A binder for this site on the putative 3-methyladenine DNA glycosylase of Bradyrhizobium diazoefficiens faces a mixed surface. Aromatic and aliphatic side chains lie among charges of both signs and exposed loop backbone, so covering the greasy parts means also finding partners for polar groups that lose their water.

The target sequence is: MAPTSKTSPPRLGKPLKRAFFGRSVREVAHDLIGATMLVDGVGGLIVEVEAYHHTEPAAHSYNGPTPRNHVMFGPPGFAYVYRSYGIHWCVNFVCEAEGSAAAVLIRALEPTHGIAAMRRRRHLQDVHALCSGPGKLTEALGITIAHNALPLDRPPIALHARTEDLEVATGIRIGITKAVELPWRYGVKGSKFLSKPFPK

The starting design, a 92-residue minibinder, is: MLLKKAVKAFRKVKKALKKLGASEDEIDDGKDFIIDKIIFGVLNNGTLKVGDKEVKLGDDPEEFAKELEEEEKKKGKDELIKEIVEEYEKEQ

Folding the sequences together gives this model.
């Protein structure tokens, strides 16, 4: 039996504009939960994100600009895509005023659009395995270095505001060794599409 | 036998990732994705590129690929990855 999903994708909310990202990275991270992310029409609901800010040592921007991270220091509302330890792409959304170098890492999606394409790209059938991690979702959506520095409010990228009330869980971030106490991981409480459950 | 070969391949990739600065927690966070890429590498040419290095995934790449292909056909990749993760976790 194919994994049961909703009978139709959730209705798309209003497009997120550049100004949405000009706010505090923690406010943006919270408000992205339940928003829809599409790349060339393929994507789903954002169910898990992490916030990073230049003032804390887990952020790529902590020690200033580099060729890798220069997009973080630019204006808000742009994608920052980098290759993590040579194996997968991570996509981040640049937030706050230019120069602040804050960003939200997208960690997991609930697939809603273009699931057949995701299955082909991932070579997997289980809908829960398609986008339940940062490398999984970028592979599923076809995100590569070509998407680095692209505006979040124009094709191929489209973001739409959440349309449903939902409970947002918060917790510590995953896979970092510095600033481990900061509760800057956000997700849909109880979602089966998270990369890692939140503590009860 | 196949699960042991896969876990051995994962350990080789893990060693290469640690040389690039990946932490234990970062590798654990991505372990099922890494195993997915190992399966892909075995079925293609017996290697996986980690940074600038080609990591050999086994001593007998043709035999390993044949065994993996047979198991993937029987149970599907989703289940195979799950089993390999479980085998790795048992040995930790």
């Amino acid at each position: 039996m194919a994994p049961t999903s909703k009978t139709s994708p959730p209705r798309l909310g209003k497009p997120l504009k550049r100004a949405f990202f000009g706010r505090s990275v923690r406010e943006v991270a919270h408000d992205l939960i339940g928003a829809t992310m599409l790349v060339d029409g393929v994507g789903g609901l954002i169910v898990e994100v992490e916030a990073y800010h230049h003032t804390e040592p887990a952020a790529h921007s902590y020690n200033g600009p580099t060729p890798r991270n220069h997009v973080m220091f630019g204006p808000p509302g742009f994608a920052y895509v980098y290759r993590s330890y040579g194996i997968h792409w991570c996509v981040n959304f640049v937030c706050e005023a230019e120069g602040s170098a804050a960003a939200v890492l997208i960690r997991a999606l609930e697939p809603t659009h273009g699931i057949a394409a995701m299955r082909r790209r991932r070579h997997l059938q289980d809908v829960h395995a398609l986008c339940s991690g940062p490398g999984k979702l970028t592979e599923a959506l076809g995100i590569t270095i070509a998407h680095n520095a692209l505006p979040l409010d124009r094709p191929p990228i489209a973001l739409h505001a959440r349309t449903e009330d939902l409970e947002v869980a918060t917790g510590i971030r995953i896979g970092i060794t510095k600033a481990v106490e900061l509760p800057w991981r956000y997700g849909v409480k109880g979602s089966k599409f998270l990369s890692k459950p939140f503590p009860k | 036998m196949l699960l042991k070969k896969a876990v051995k391949a994962f350990r080789k990739v893990k060693k290469a990732l640690k040389k690039l600065g990946a932490s234990e927690d970062e590798i654990d966070d991505g372990k099922d994705f890494i195993i997915d890429k190992i399966i892909f590498g075995v079925l293609n040419n017996g290697t996986l590129k980690v940074g600038d290095k080609e990591v050999k995934l086994g001593d007998d790449p043709e035999e390993f690929a044949k065994e993996l292909e047979e198991e993937e056909k029987k149970k599907g990749k989703d289940e195979l990855i799950k089993e390999i993760v479980e085998e790795y976790e048992k040995e930790q």

All structures and binding effects described here come from calculation rather than experiment. Each mutant is built from, and compared with, the best design so far, called the template. Among the residues discussed, those numbered up to 81 belong to the binder and the rest to the target.

The first mutant combines F33Y and L68S. Phe33, on binder helix 2, rests against the target's Ile87, His88, Gly135, Lys136 and Glu139, while Leu68, on helix 3, makes no lasting contact. The pair is predicted to stabilize the complex and becomes the template. Tyr33 keeps His88, Gly135 and Lys136. Its hydroxyl may suit these polar surroundings, although its contribution cannot be separated from that of Ser68.

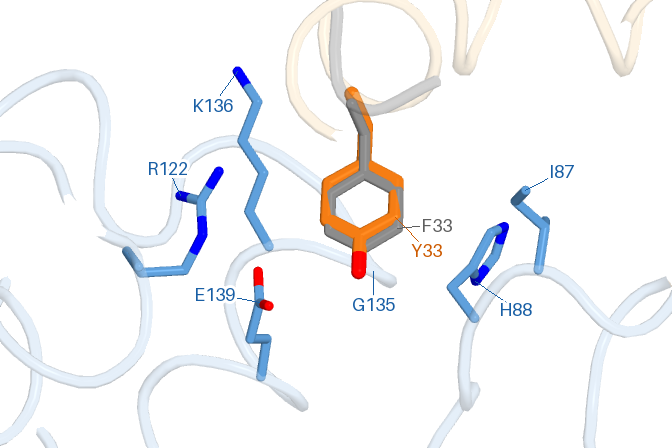
F33Y, with the old side chain gray, the new one orange, and target residues including His88, Lys136 and Glu139 blue. Throughout, dashed lines are the polar contacts of just the one model drawn; some don't hold up in repeat predictions, and the text doesn't count them.

Next come G21D, D25Y and K77R. The loop backbone at Gly21 hydrogen-bonds to target Tyr85, Asp25 on helix 2 meets Gly175, and Lys77 on helix 4 lies against Leu124. The modelled interaction gets much weaker, so the template stands. Arg77 still reaches Leu124, but Asp21 and Tyr25 only graze their partners. Replacing a flexible glycine may cost the loop its fit.

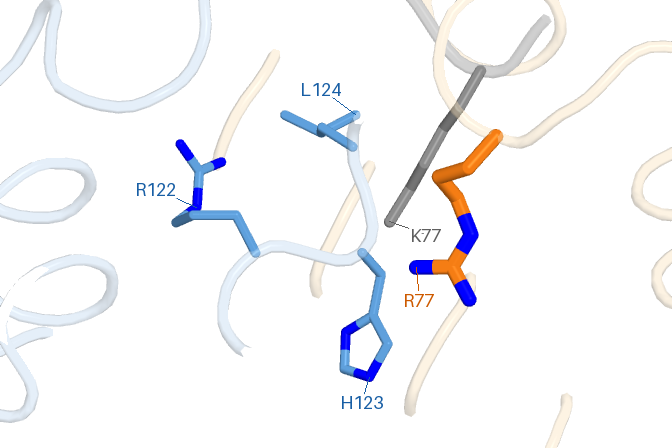
K77R beside target Arg122, His123 and Leu124.

A6I, S68N and E72I alter positions on helices 1 and 3 that have no stable target contact. The predicted effect is slightly positive, and all three are kept. The new side chains also stay clear of the target, but Lys77 gains hydrogen bonds to the backbone of Arg122 and His123, suggesting an indirect adjustment.

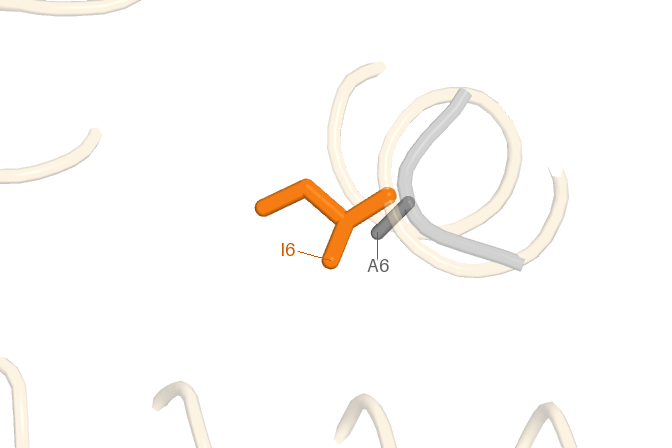
A6I, with no target residue near enough to be drawn.

Another mutant carries Y33F, L43F and I81V. Tyr33 currently touches His88, Gly135, Lys136 and Glu139, Leu43 is outside the interface, and Ile81 brushes Leu124. This design is predicted to bind worse and is dropped. Phe33 regains Ile87, Phe43 remains uninvolved, and both Val81 and Lys77 lose Leu124. Either the missing hydroxyl or looser packing by helix 4 could be responsible.

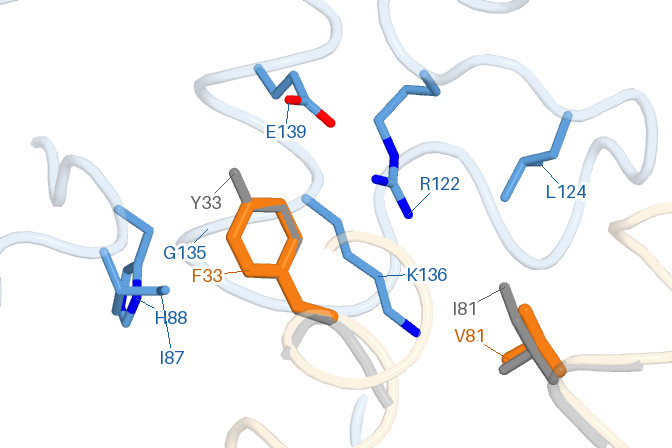
Y33F and I81V, with target residues including Ile87, His88, Leu124 and Glu139.

Of the edits L2E, F40N and G58P, only F40N replaces a contacting residue, a helix 2 ring that leans on target His123. Together they are predicted to destabilize the complex, and none is retained. Asn40 merely skims Arg122 and His123, and the binder's Leu20 leaves Tyr85. Lost packing might matter, as might a proline constraining its loop.

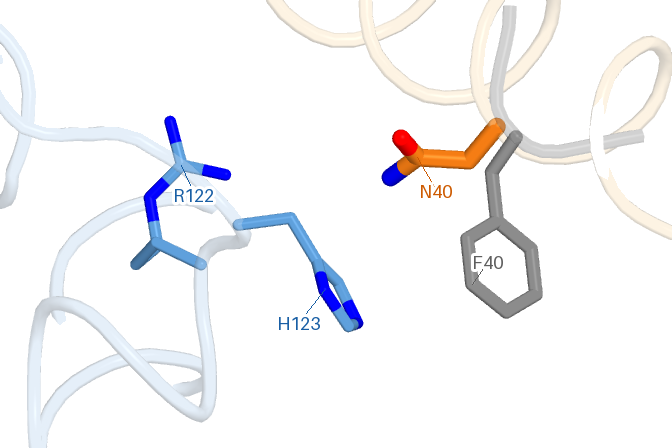
F40N near target Arg122 and His123.

F40N is then paired with K53E, again removing the ring from His123. Lys53, on strand 2, has no regular target partner. The modelled interaction gets stronger, making this the template. Asn40 hardly meets His123, but Glu26 gains contact with Gly175, and Gly51 forms a backbone hydrogen bond with target Gly86. The ring is evidently dispensable here, and the opposite outcomes of the two Asn40 mutants point to their accompanying edits.

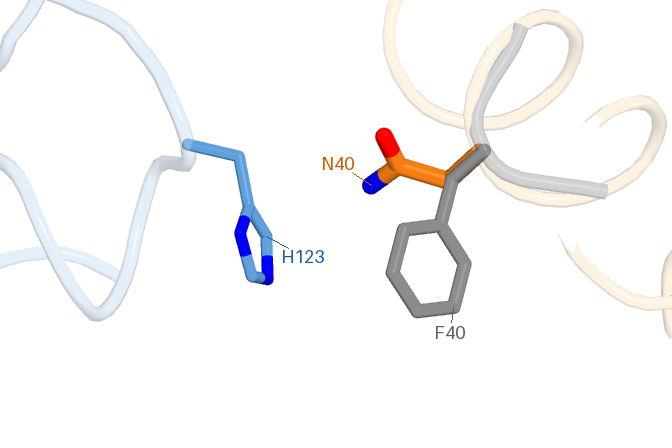
F40N next to target His123.

Y33T and K49H follow. In this template Tyr33 nestles among His88, Arg122, Gly135 and Lys136 and hydrogen-bonds to Glu139, while Lys49, on strand 1, just reaches Gly86. The predicted effect is strongly negative, and the edits are discarded. No reliable bound arrangement emerges, so new contacts cannot be assigned. Threonine has a hydroxyl too, but is probably too short to stand in for tyrosine.

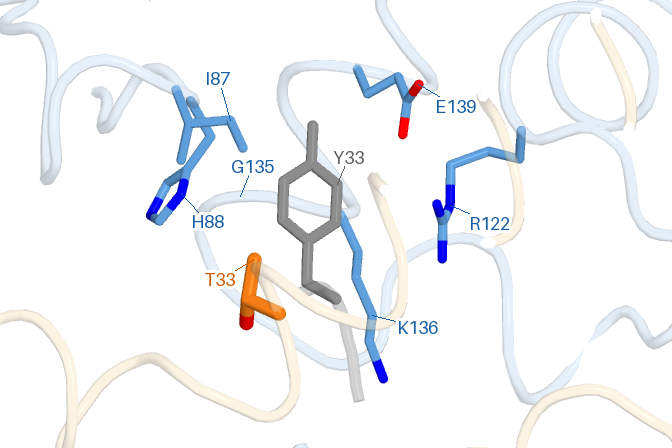
Y33T among target residues including His88, Arg122 and Glu139.

D28E and G30D, on helix 2, join the loop edit G58S. None of the old residues steadily touches the target. The combination is expected to help slightly and is carried forward. Asp30 lightly contacts His88, Lys37 settles against Ile87, and Asp29 switches its salt bridge from Arg107 to Lys196. The small gain may come from these neighbors rearranging.

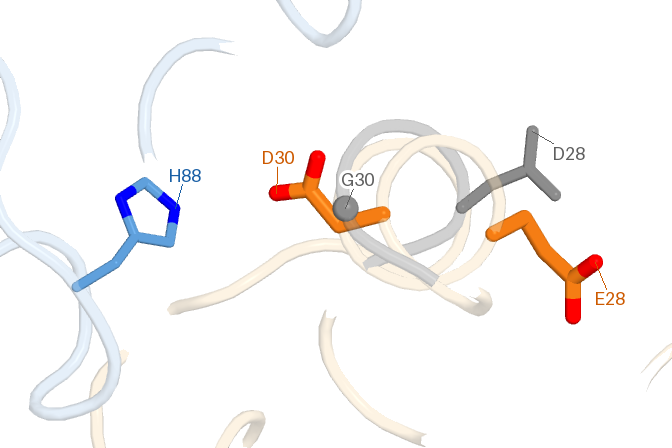
G30D and D28E, shown with target His88.

The next mutant contains L17I, N40Q and D78V. Leu17, on helix 1, contacts Ile87, and Asn40 grazes His123. Asp78, on helix 4, lies along Leu124 and Gln125 and hydrogen-bonds to the backbone of Gln125 and Asp126, despite the latter's like charge. Predicted binding is essentially unchanged, and the template stays. Ile17 shifts to Tyr85, Gln40 bonds to the Arg122 backbone and rests on His123, and Val78 touches Asp126. Valine removes both the repulsion and the hydrogen bonds, so gains and losses may cancel.

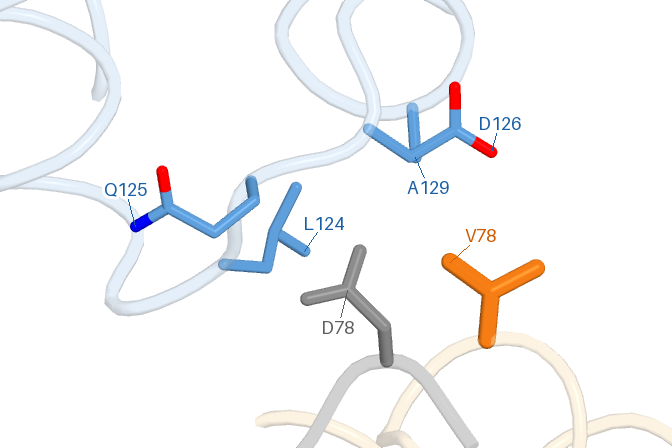
D78V alongside target Leu124, Gln125, Asp126 and Ala129.

Now consider L20W, E26R and Y33M. Leu20 contacts Tyr85, Glu26 hydrogen-bonds to that residue and touches Gly175, and Tyr33 spans its site from His88 to Glu139. These edits are expected to hurt and are set aside. Trp20 keeps Tyr85, while Arg26 bonds to the backbone of Ile174 and Gly175 but approaches the positive Arg107. Met33 retains only Gly135 and Lys136, and Lys37 loses its salt bridge to Glu139. Repulsion and a poorly filled site are both plausible causes.

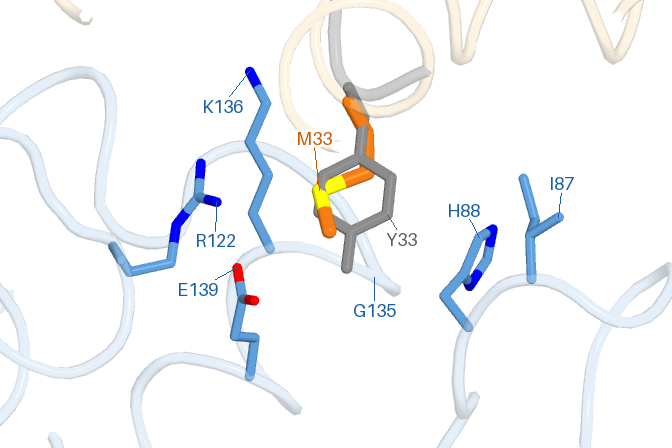
Y33M with target residues including Gly135, Lys136 and Glu139.

A22P and K77Q replace a loop alanine resting on Tyr85 and the lysine that bonds to the Arg122 backbone while lying across His123 and Leu124. The mutant is predicted to bind far worse and is not kept. Pro22 still meets Tyr85, but Leu20 loses its contact with that ring, Glu26 its hydrogen bond to it, and Leu17 its contact with Ile87. Gln77 only brushes its partners. A stiffened loop and a shorter, neutral side chain may each loosen part of the interface.

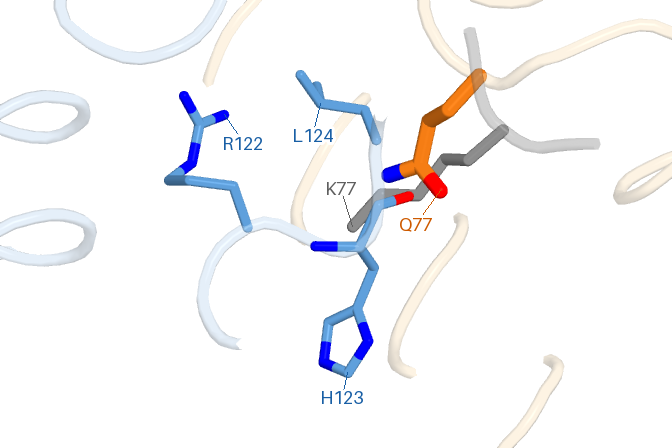
K77Q beside target Arg122, His123 and Leu124.

K37W and K77L make two lysines hydrophobic. Lys37, on helix 2, touches Ile87 and pairs with Glu139, and Lys77 holds the stretch from Arg122 to Leu124. The exchange is predicted to destabilize the complex severely, leaving the template in place. The binder's placement is too uncertain to read contacts, but neither replacement offers lysine's charged amino group, a likely liability.

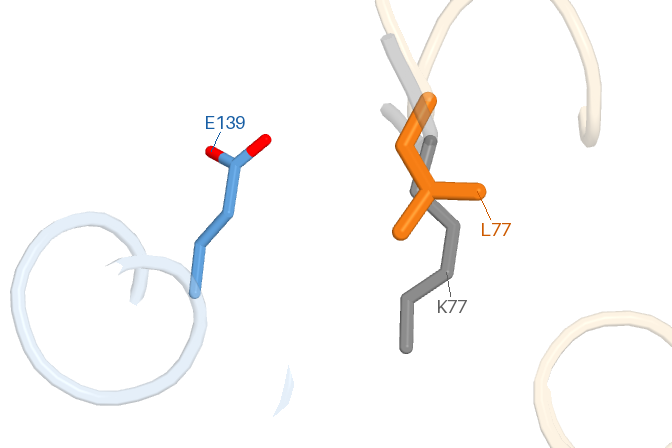
K77L, with the old binder overlaid on the new pose and target Glu139 drawn.

A22L, D29W and Y33W add bulk. Ala22 touches Tyr85, Asp29 contacts Ile174 and pairs with Lys196, and Tyr33 bonds to Glu139. The modelled interaction gets weaker, and the edits are rejected. Leu22 stays on Tyr85, and Trp29 meets Lys196 and Pro197 and bonds to the Ser195 backbone. Trp33 occupies the tyrosine's site but hydrogen-bonds to His88 instead. The new contacts apparently fail to repay the lost polar pairings, including that of Glu26 with Tyr85.

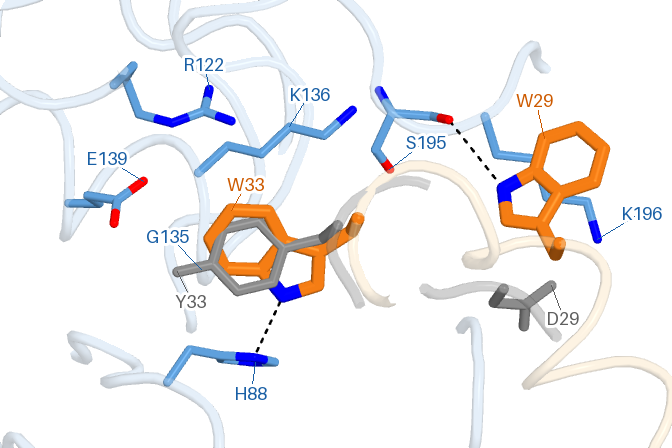
Y33W and D29W, with target residues including His88, Glu139, Ser195 and Lys196.

L17K, G21L and K37H change the leucine on Ile87, the glycine skimming Tyr85, and the lysine linking Ile87 and Glu139. They are expected to hurt greatly and are not adopted. Lys17 and Leu21 make no lasting contact, His37 keeps Ile87 without the salt bridge, and Asp32 loses its pairing with Lys136. Losses of both hydrophobic and ionic contact probably contribute.

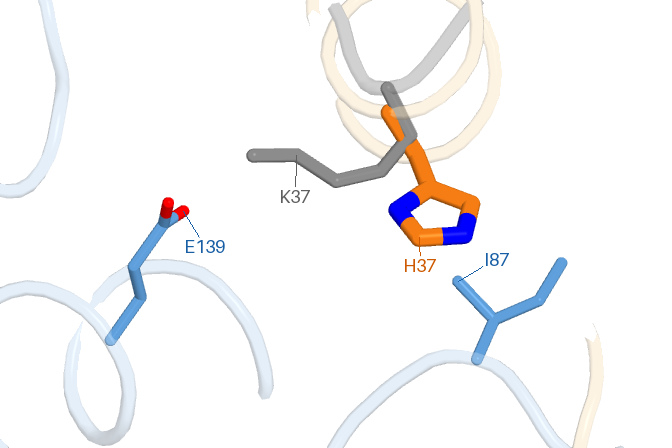
K37H with target Ile87 and Glu139.

The best design therefore carries A6I, D28E, G30D, F33Y, F40N, K53E, G58S, L68N and E72I. It is predicted to bind far better than the start, with a confidently modelled interface.

Its sequence is: MLLKKIVKAFRKVKKALKKLGASEDEIEDDKDYIIDKIINGVLNNGTLKVGDEEVKLSDDPEEFAKENEEEIKKKGKDELIKEIVEEYEKEQ

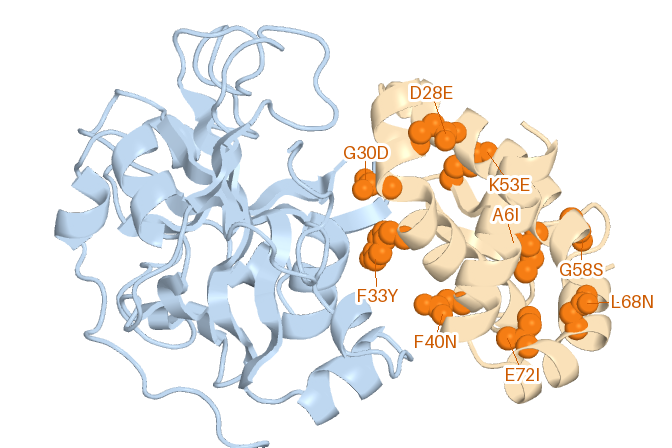
The final complex, with the target pale blue, the binder pale orange, and side chains that differ from the start as orange spheres.

The predictions favor a binder whose helix 2 answers the target's charges: Asp29 for Lys196, Asp32 for Lys136, Asp36 for Arg122, and Lys37 for Glu139. Among them, position 33 fares best with tyrosine, which combines ring packing with a hydrogen bond to Glu139. Nonpolar Leu17, Leu20 and Ala22 cover Ile87 and Tyr85, supported by hydrogen bonds from Glu26 and the Gly51 backbone. On helix 4, Lys77 and Asp78 engage the target backbone between Arg122 and Asp126, with position 78 apparently the more tolerant.

Because edits came in groups, individual preferences remain inferences. With that caution, the predictions argue against replacing Tyr33, Lys37 or Lys77, enlarging or stiffening the loop at Gly21 and Ala22, or putting positive charge at 17 or 26. Added hydrophobic bulk appears to be a poor substitute for matched polar partners on this surface.